# Varying a nanobody against a thioesterase-like superfamily protein

The target is a thioesterase-like superfamily protein: MFARSPDEHRPDPAPTTDPVSYRAEVPVRWSDMDVFQHVNHARMVTLLEEARIDWLRSVGPEASELLGTSVVAHIDVRYRSPLTHADSPLSVTMWIERLRTVDVTVRYEVRAATAPADSRPAVEAVTQLALGDPHTQRLRRLTADERALLATWVRG

The starting nanobody, numbered sequentially along its chain, is: EVQLVESGGGLVQAGGSLRLSCAASGFTGDFKEAGWYRQAPGKQRVVVASIFGSGRTYYANSVKGRFTISRDNAKNTVYLQMNSLKPEDTAVYYCARVYEIDDGFVASWGQGTQVTVSS

In silico complex, binder last:
Amino acid sequence: MFARSPDEHRPDPAPTTDPVSYRAEVPVRWSDMDVFQHVNHARMVTLLEEARIDWLRSVGPEASELLGTSVVAHIDVRYRSPLTHADSPLSVTMWIERLRTVDVTVRYEVRAATAPADSRPAVEAVTQLALGDPHTQRLRRLTADERALLATWVRG
Amino acid sequence: EVQLVESGGGLVQAGGSLRLSCAASGFTGDFKEAGWYRQAPGKQRVVVASIFGSGRTYYANSVKGRFTISRDNAKNTVYLQMNSLKPEDTAVYYCARVYEIDDGFVASWGQGTQVTVSS
Repeated sequence: MFARSPDEHRPDPAPTTDPVSYRAEVPVRWSDMDVFQHVNHARMVTLLEEARIDWLRSVGPEASELLGTSVVAHIDVRYRSPLTHADSPLSVTMWIERLRTVDVTVRYEVRAATAPADSRPAVEAVTQLALGDPHTQRLRRLTADERALLATWVRG
Repeated sequence: EVQLVESGGGLVQAGGSLRLSCAASGFTGDFKEAGWYRQAPGKQRVVVASIFGSGRTYYANSVKGRFTISRDNAKNTVYLQMNSLKPEDTAVYYCARVYEIDDGFVASWGQGTQVTVSS
């Protein structure tokens, strides 16, 4: 078997669907830096939240309303390489890893402004978002419309 | 799995109109949502319009008043009527459809159709 056998007369395929994701540009502020001139680990979590807000606003009013009812139940952040103010605005790519009736798992890949989209991210993260009613403090299920809206962002 | 085929794209002068179609075949489940997304050169894919099983619709601000999403259940087809087209509307347009199957909601995507608006 040869390494590749592309047929040079093979027609170009029709436009294809890219992997589902949303990319936000998130500015780094000087107040986000630690004394070593790197983005502070705790500040990174707030930058991830800014990215998620940008994403849900871009989807529409129903998704924006999820911001008011969601609670972070779990967050996992892996720091692979440092980011600095010079890397601003950060490129934060997001998609849904798992969509359940009671929670949503969002994945994040964070890159410097100039980093290629297919490069190893500097930071990877996961948030598990639960839905709650702030007045009753009880968890609630996603509605049918909420689930349908979010389903288009699930990587299959 | 649902198979989706977009059609109706093409080249059109600014101010013109196009009607995109998204026909579904195969297993369709219980319909929950269809949407149109677009990806301009060098840009990311963004939502343009959605229609839910309830009949409720959503439109991105950039297309409100110019675009209309609709569906024809008998033909299992969702449409995007695009009027007053601008060069900024040039993109590959993708449809997505969401169905309920036994354990949850599943989204399927089409392969896209090119829309080019010349000034």

All structures and changes in binding described here are computed, and none has been measured in a laboratory.

Step 1. What do Asp103Gly and Phe105Tyr do together in the binder's CDR3 loop? Result: Computed binding goes up sharply, and the pair becomes the baseline. Tyr105 keeps phenylalanine's contacts with Ala144, Arg147 and Ala148 on a target helix. Asp103 has no steady partner, whereas Gly103 grazes target Arg147. The nanobody shifts, bringing its Phe52 against target Glu62. Glycine's flexibility, the lost charge or tyrosine's hydroxyl could each contribute.

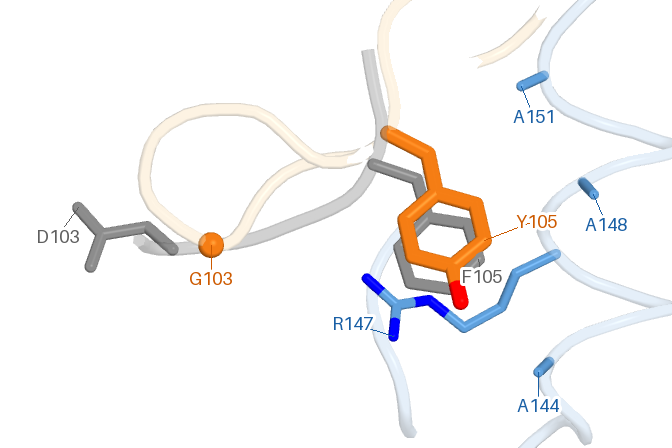
Phe105Tyr and Asp103Gly, with old side chains gray, new ones orange, and target Ala144, Arg147, Ala148 and Ala151 blue. In every panel, a dashed line is a polar contact in that particular model; the text goes by what most predictions agree on, which may be fewer bonds.

Step 2. How does the binder respond to Glu33Tyr in CDR1 with Tyr58Arg in CDR2? Result: Computed binding holds about level, and the baseline stays. Tyr33 adds target Leu149 and Thr152 to glutamate's contact with Ala148. Arg58 keeps target Pro61 but trades Val59 and Gly60 for a salt bridge to Glu62. The nanobody moves, losing some framework hydrogen bonds and making others, so gains and losses may cancel.

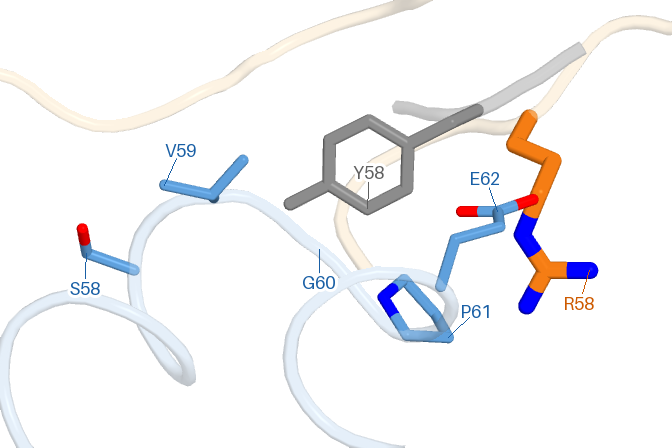
Tyr58Arg beside target residues Ser58 to Glu62.

Step 3. What does Phe52His do in CDR2? Result: Computed binding goes down steeply. The baseline's Phe52 lies against target Glu62, Asp145 and Leu149, but the histidine variant cannot be placed reliably on the target. A smaller, more polar ring is probably a poorer partner for the hydrophobic leucine.

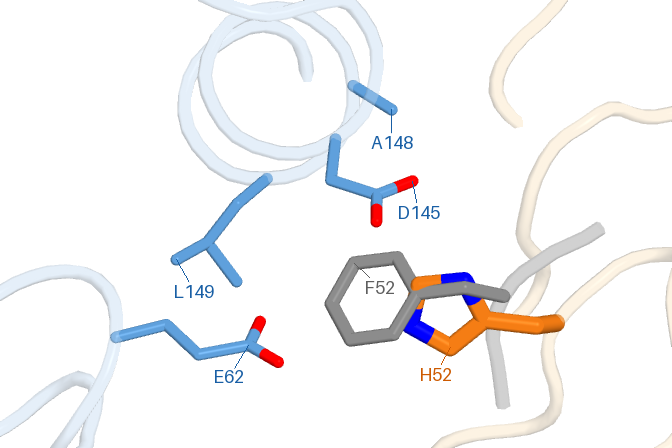
Phe52His with target Glu62, Asp145, Ala148 and Leu149.

Step 4. What about Phe52Asn at the same position? Result: Computed binding again falls far below the baseline. The nanobody shifts, and Asn52 only brushes target Asp145, losing the ring's contacts with Glu62 and Leu149. This suggests that the site favors a large nonpolar surface, which a short amide cannot supply.

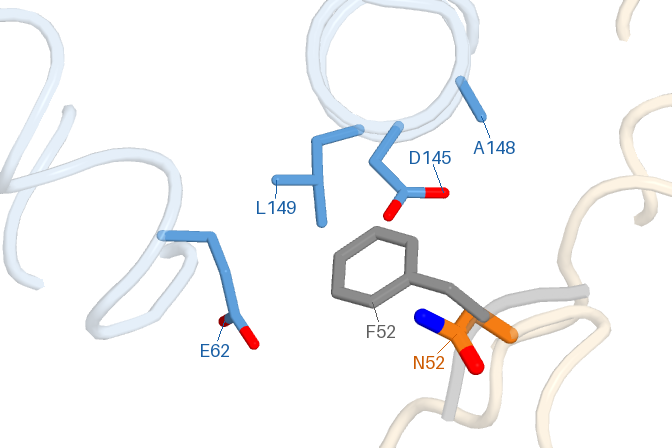
Phe52Asn with target Glu62, Asp145, Ala148 and Leu149.

Step 5. What happens with Lys32Leu in CDR1 and Ile101Asp in CDR3? Result: The pair sends computed binding sharply down. In the baseline, Lys32 only skims target Ala148 and Ile101 has no lasting contact. The variant has no dependable bound structure. Both replacements make the binder's charge more negative, but the contacts do not explain the loss.

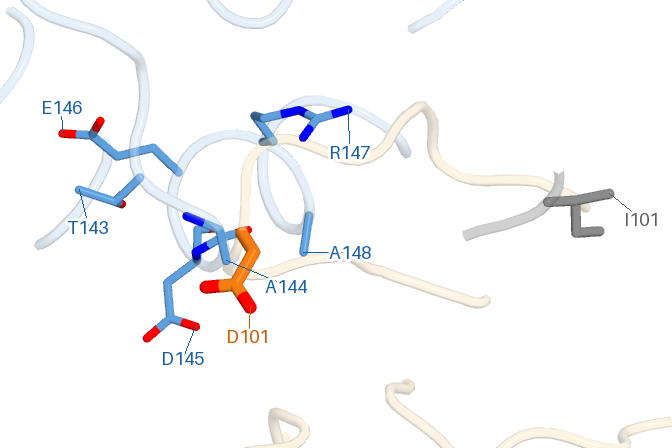
Ile101Asp, laid onto the baseline's pose, with target residues Thr143 to Ala148.

Step 6. What does Lys32Leu do alone? Result: Computed binding goes down a long way, so this replacement could account for the previous loss. Leucine, like lysine, hardly reaches target Ala148, yet the nanobody moves and its Phe52 leaves target Glu62. Lysine may matter indirectly, through its charge or the shape of the loop.

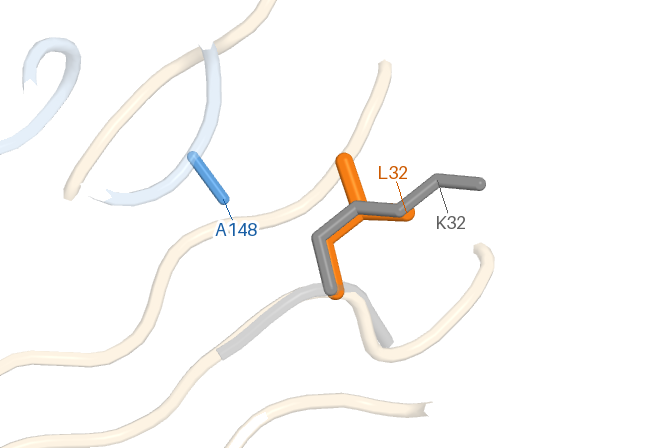
Lys32Leu beside target Ala148.

Step 7. How does Ala107Ser in CDR3 fare? Result: There is a large drop in computed binding. Alanine's methyl group rests on target Thr152, while the serine variant finds no reliable placement. The added hydroxyl may be costly to bury without a hydrogen-bond partner.

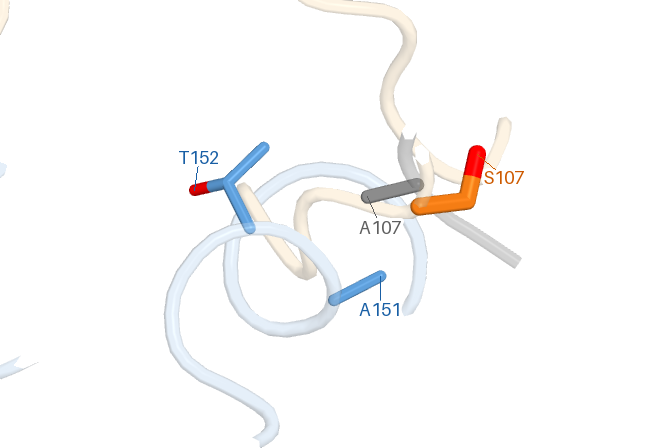
Ala107Ser, laid onto the baseline's pose, with target Ala151 and Thr152.

Step 8. What follows from Glu33His with Tyr105Gln? Result: Computed binding goes down heavily. In the baseline, both binder positions meet target Ala148, and Tyr105 also covers Ala144 and Arg147. The new contacts are too uncertain to read. Losing the broad aromatic ring is a plausible cause, although histidine may share the responsibility.

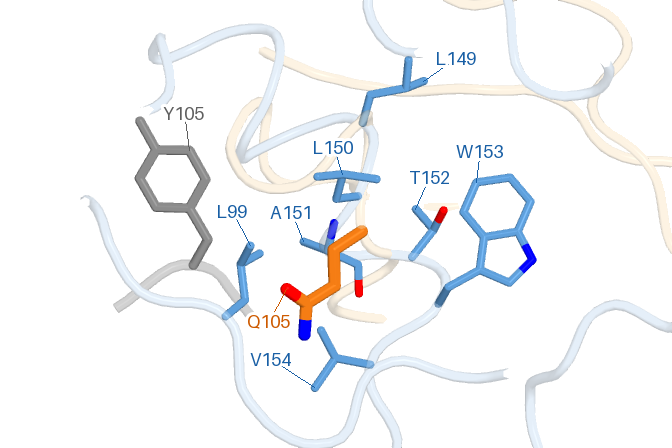
Tyr105Gln, laid onto the baseline's pose, with target Leu99 and Leu149 to Val154.

Step 9. What if Lys32Leu is paired with Val106Tyr in CDR3? Result: Computed binding ends up far lower. Unlike valine, Tyr106 reaches target Val154 and Gly156, while position 32's faint contact moves from target Ala148 to Arg147. Binder Tyr105 gains target Leu99, but Phe52 loses target Glu62 and Leu149, and Tyr58 loses target Val59. The new contacts apparently fail to compensate.

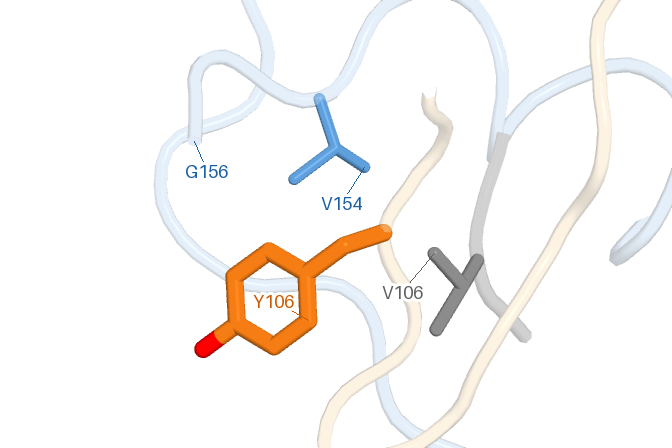
Val106Tyr with target Val154 and Gly156.

Step 10. How do Ser50Asp in CDR2 and Tyr105Leu perform together? Result: They take computed binding steeply down. The baseline's Ser50 lightly touches target Leu149, and Tyr105 lies along the same helix. No trustworthy arrangement emerges for the variant. A charge near that leucine or the loss of the flat ring could be responsible.

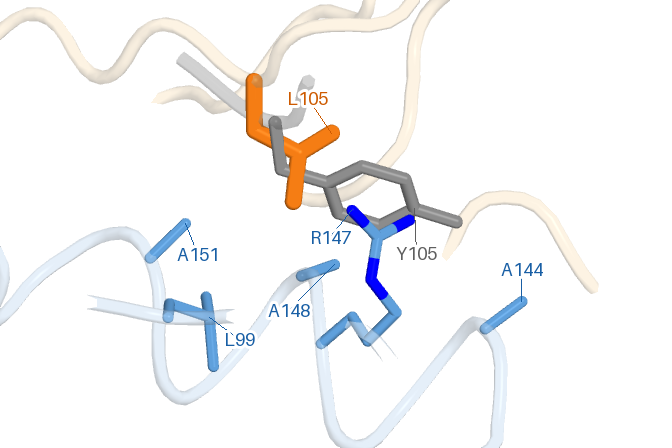
Tyr105Leu with target Leu99, Ala144, Arg147, Ala148 and Ala151.

Step 11. What is the effect of Tyr58Leu with Gly103Trp? Result: Computed binding drops by a wide margin. Tyr58 normally covers target Val59, Gly60 and Pro61, and Gly103 grazes target Arg147, but the variant's position is unresolved. Bulky tryptophan might crowd or reshape CDR3, though neither replacement is tested alone.

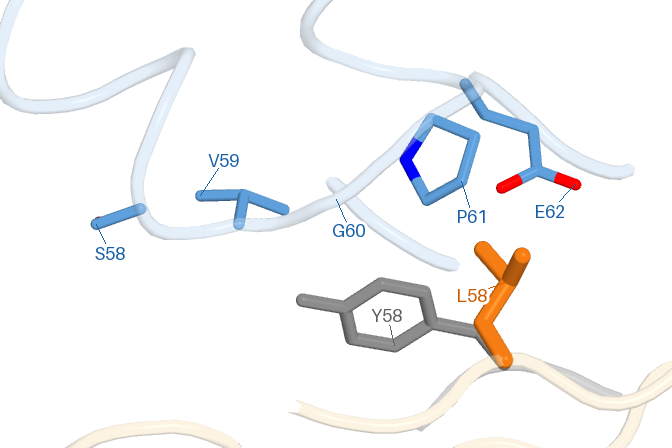
Tyr58Leu, laid onto the baseline's pose, with target residues Ser58 to Glu62.

Step 12. What comes of Phe52Tyr with Gly103Ala? Result: Computed binding goes down. Tyr52 keeps target Asp145 but exchanges Glu62 and Leu149 for Ala148, and Ala103 lacks glycine's light touch on target Arg147. As the binder shifts, its Arg56 loses a salt bridge to Asp145 and its Tyr105 leaves target Ala144. Either the extra hydroxyl or the extra methyl may disturb the fit.

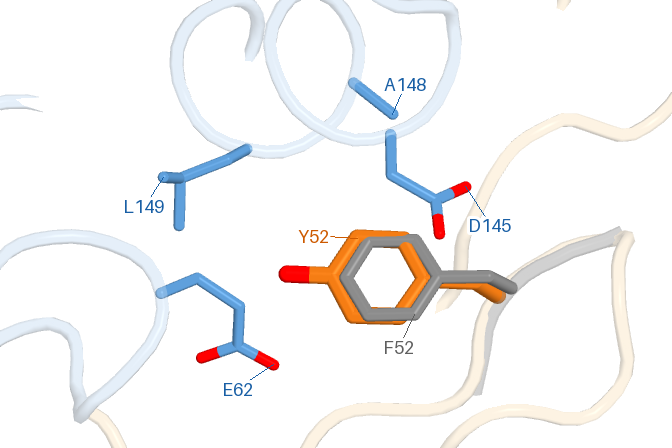
Phe52Tyr with target Glu62, Asp145, Ala148 and Leu149.

Step 13. Where do Ser50Gln and Tyr105Glu lead? Result: Computed binding goes far down. The variant has no convincing bound position, so its contacts are unknown. Glutamine may be too large for serine's place beside target Leu149, and glutamate may cover target Ala144 and Ala148 less well than tyrosine does.

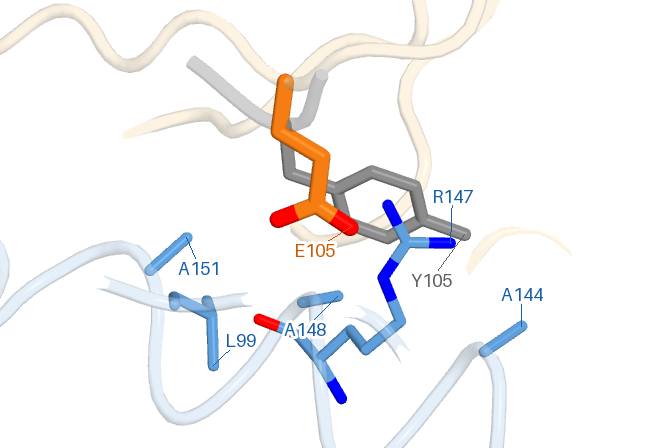
Tyr105Glu, laid onto the baseline's pose, with target Leu99, Ala144, Arg147 and Ala148.

Step 14. What do Tyr58Asn and Ala107His do together? Result: A large loss of computed binding follows. Asn58 swaps the ring's contacts with target Val59, Gly60 and Pro61 for a hydrogen bond to the Val59 backbone. His107 keeps alanine's contact with target Thr152 and hydrogen-bonds to the Ala151 backbone. The binder moves, and its Phe52 loses target Glu62. The new bonds may not repay the cost of stripping water from polar groups.

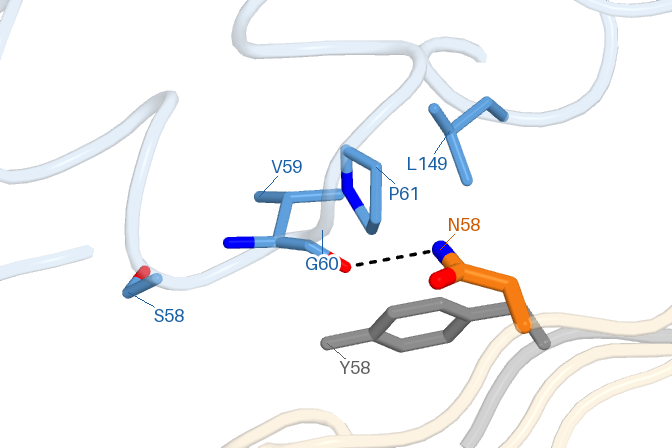
Tyr58Asn with target Ser58 to Pro61 and Leu149.

Step 15. How does Tyr58Thr fare by itself? Result: Computed binding is essentially unchanged, and the baseline keeps tyrosine. The nanobody shifts, and Thr58 gives up target Val59, Gly60 and Pro61 for a faint touch on Glu62. The ring therefore seems less important than its contacts suggest.

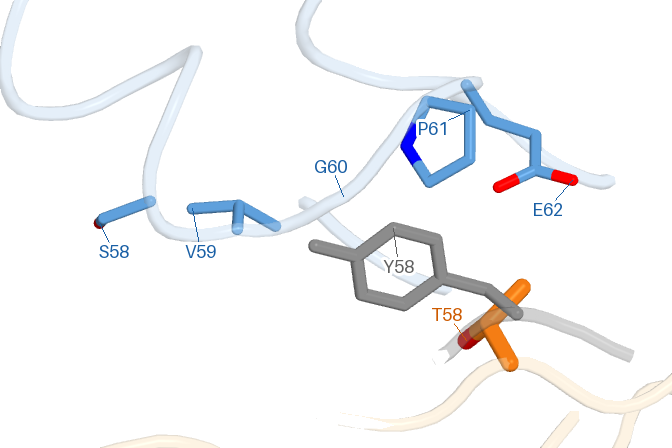
Tyr58Thr beside target residues Ser58 to Glu62.

Step 16. What does Glu33Leu do in CDR1? Result: Computed binding goes up, and Leu33 joins the baseline. It keeps glutamate's contact with target Ala148 and adds Leu149. Leucine probably suits this nonpolar stretch of helix because it offers hydrophobic contact without burying a charge.

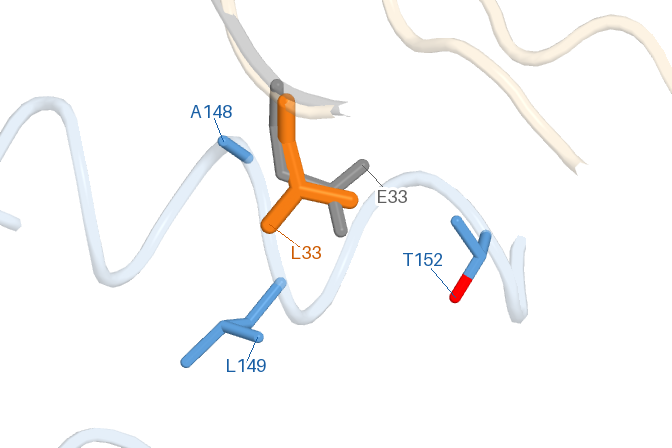
Glu33Leu with target Ala148, Leu149 and Thr152.

Step 17. What does Tyr105Glu do alone on this baseline? Result: It brings computed binding down, so tyrosine stays. Glu105 still lies against target Arg147 and forms a salt bridge with it, but loses Ala144 and Ala148. The binder shifts, and a hydrogen bond from its Gly103 backbone to Arg147 disappears. The charge pair seems worth less than the fit the ring provides.

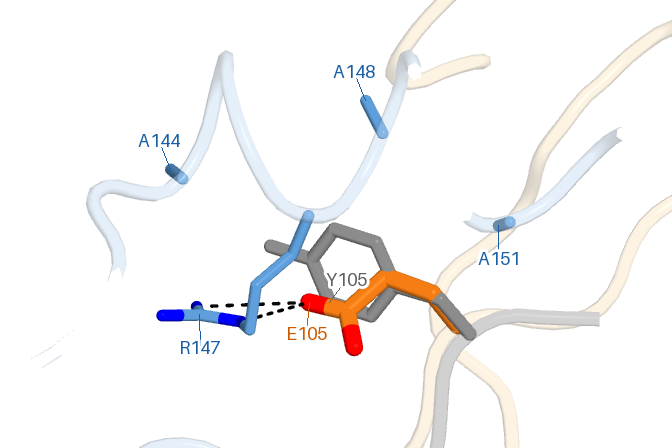
Tyr105Glu with target Ala144, Arg147, Ala148 and Ala151.

The best-ranked design carries Glu33Leu, Asp103Gly and Phe105Tyr, with computed binding far above the start: EVQLVESGGGLVQAGGSLRLSCAASGFTGDFKLAGWYRQAPGKQRVVVASIFGSGRTYYANSVKGRFTISRDNAKNTVYLQMNSLKPEDTAVYYCARVYEIDGGYVASWGQGTQVTVSS

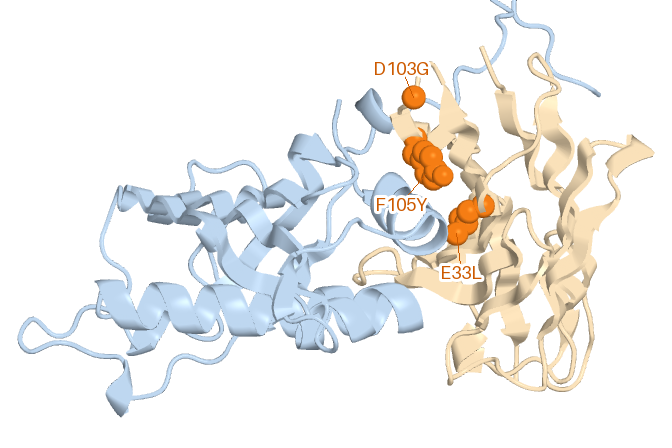
The final complex, with the target pale blue, the binder pale orange and side chains that differ from the start as orange spheres.

The predictions favor a binder that covers the target's helical surface from Ala144 to Thr152 with largely nonpolar side chains. That means leucine at binder position 33 and phenylalanine at 52 against target Leu149, an aromatic ring at 105 across target Ala144, Arg147 and Ala148, and a small alanine at 107 on target Thr152. Glycine at 103 offers a backbone hydrogen bond to Arg147, though its benefit is seen only together with Tyr105.

Around this core, binder Arg56 forms salt bridges with target Glu62 and Asp145, and Val98 meets target Ala148 and Ala151. Framework residues Tyr37 and Trp109 contact target Thr152, Gln44 reaches target Tyr22 and Arg23, and Val47 rests on target Val59. These binder positions are not varied, so their importance is inferred from contacts alone. Position 58 tolerates threonine in place of tyrosine.

The predictions argue against smaller polar residues at binder position 52, serine at 107, glutamate at 105 and leucine in place of Lys32. They give no support to trading close nonpolar contact for an extra hydrogen bond or salt bridge.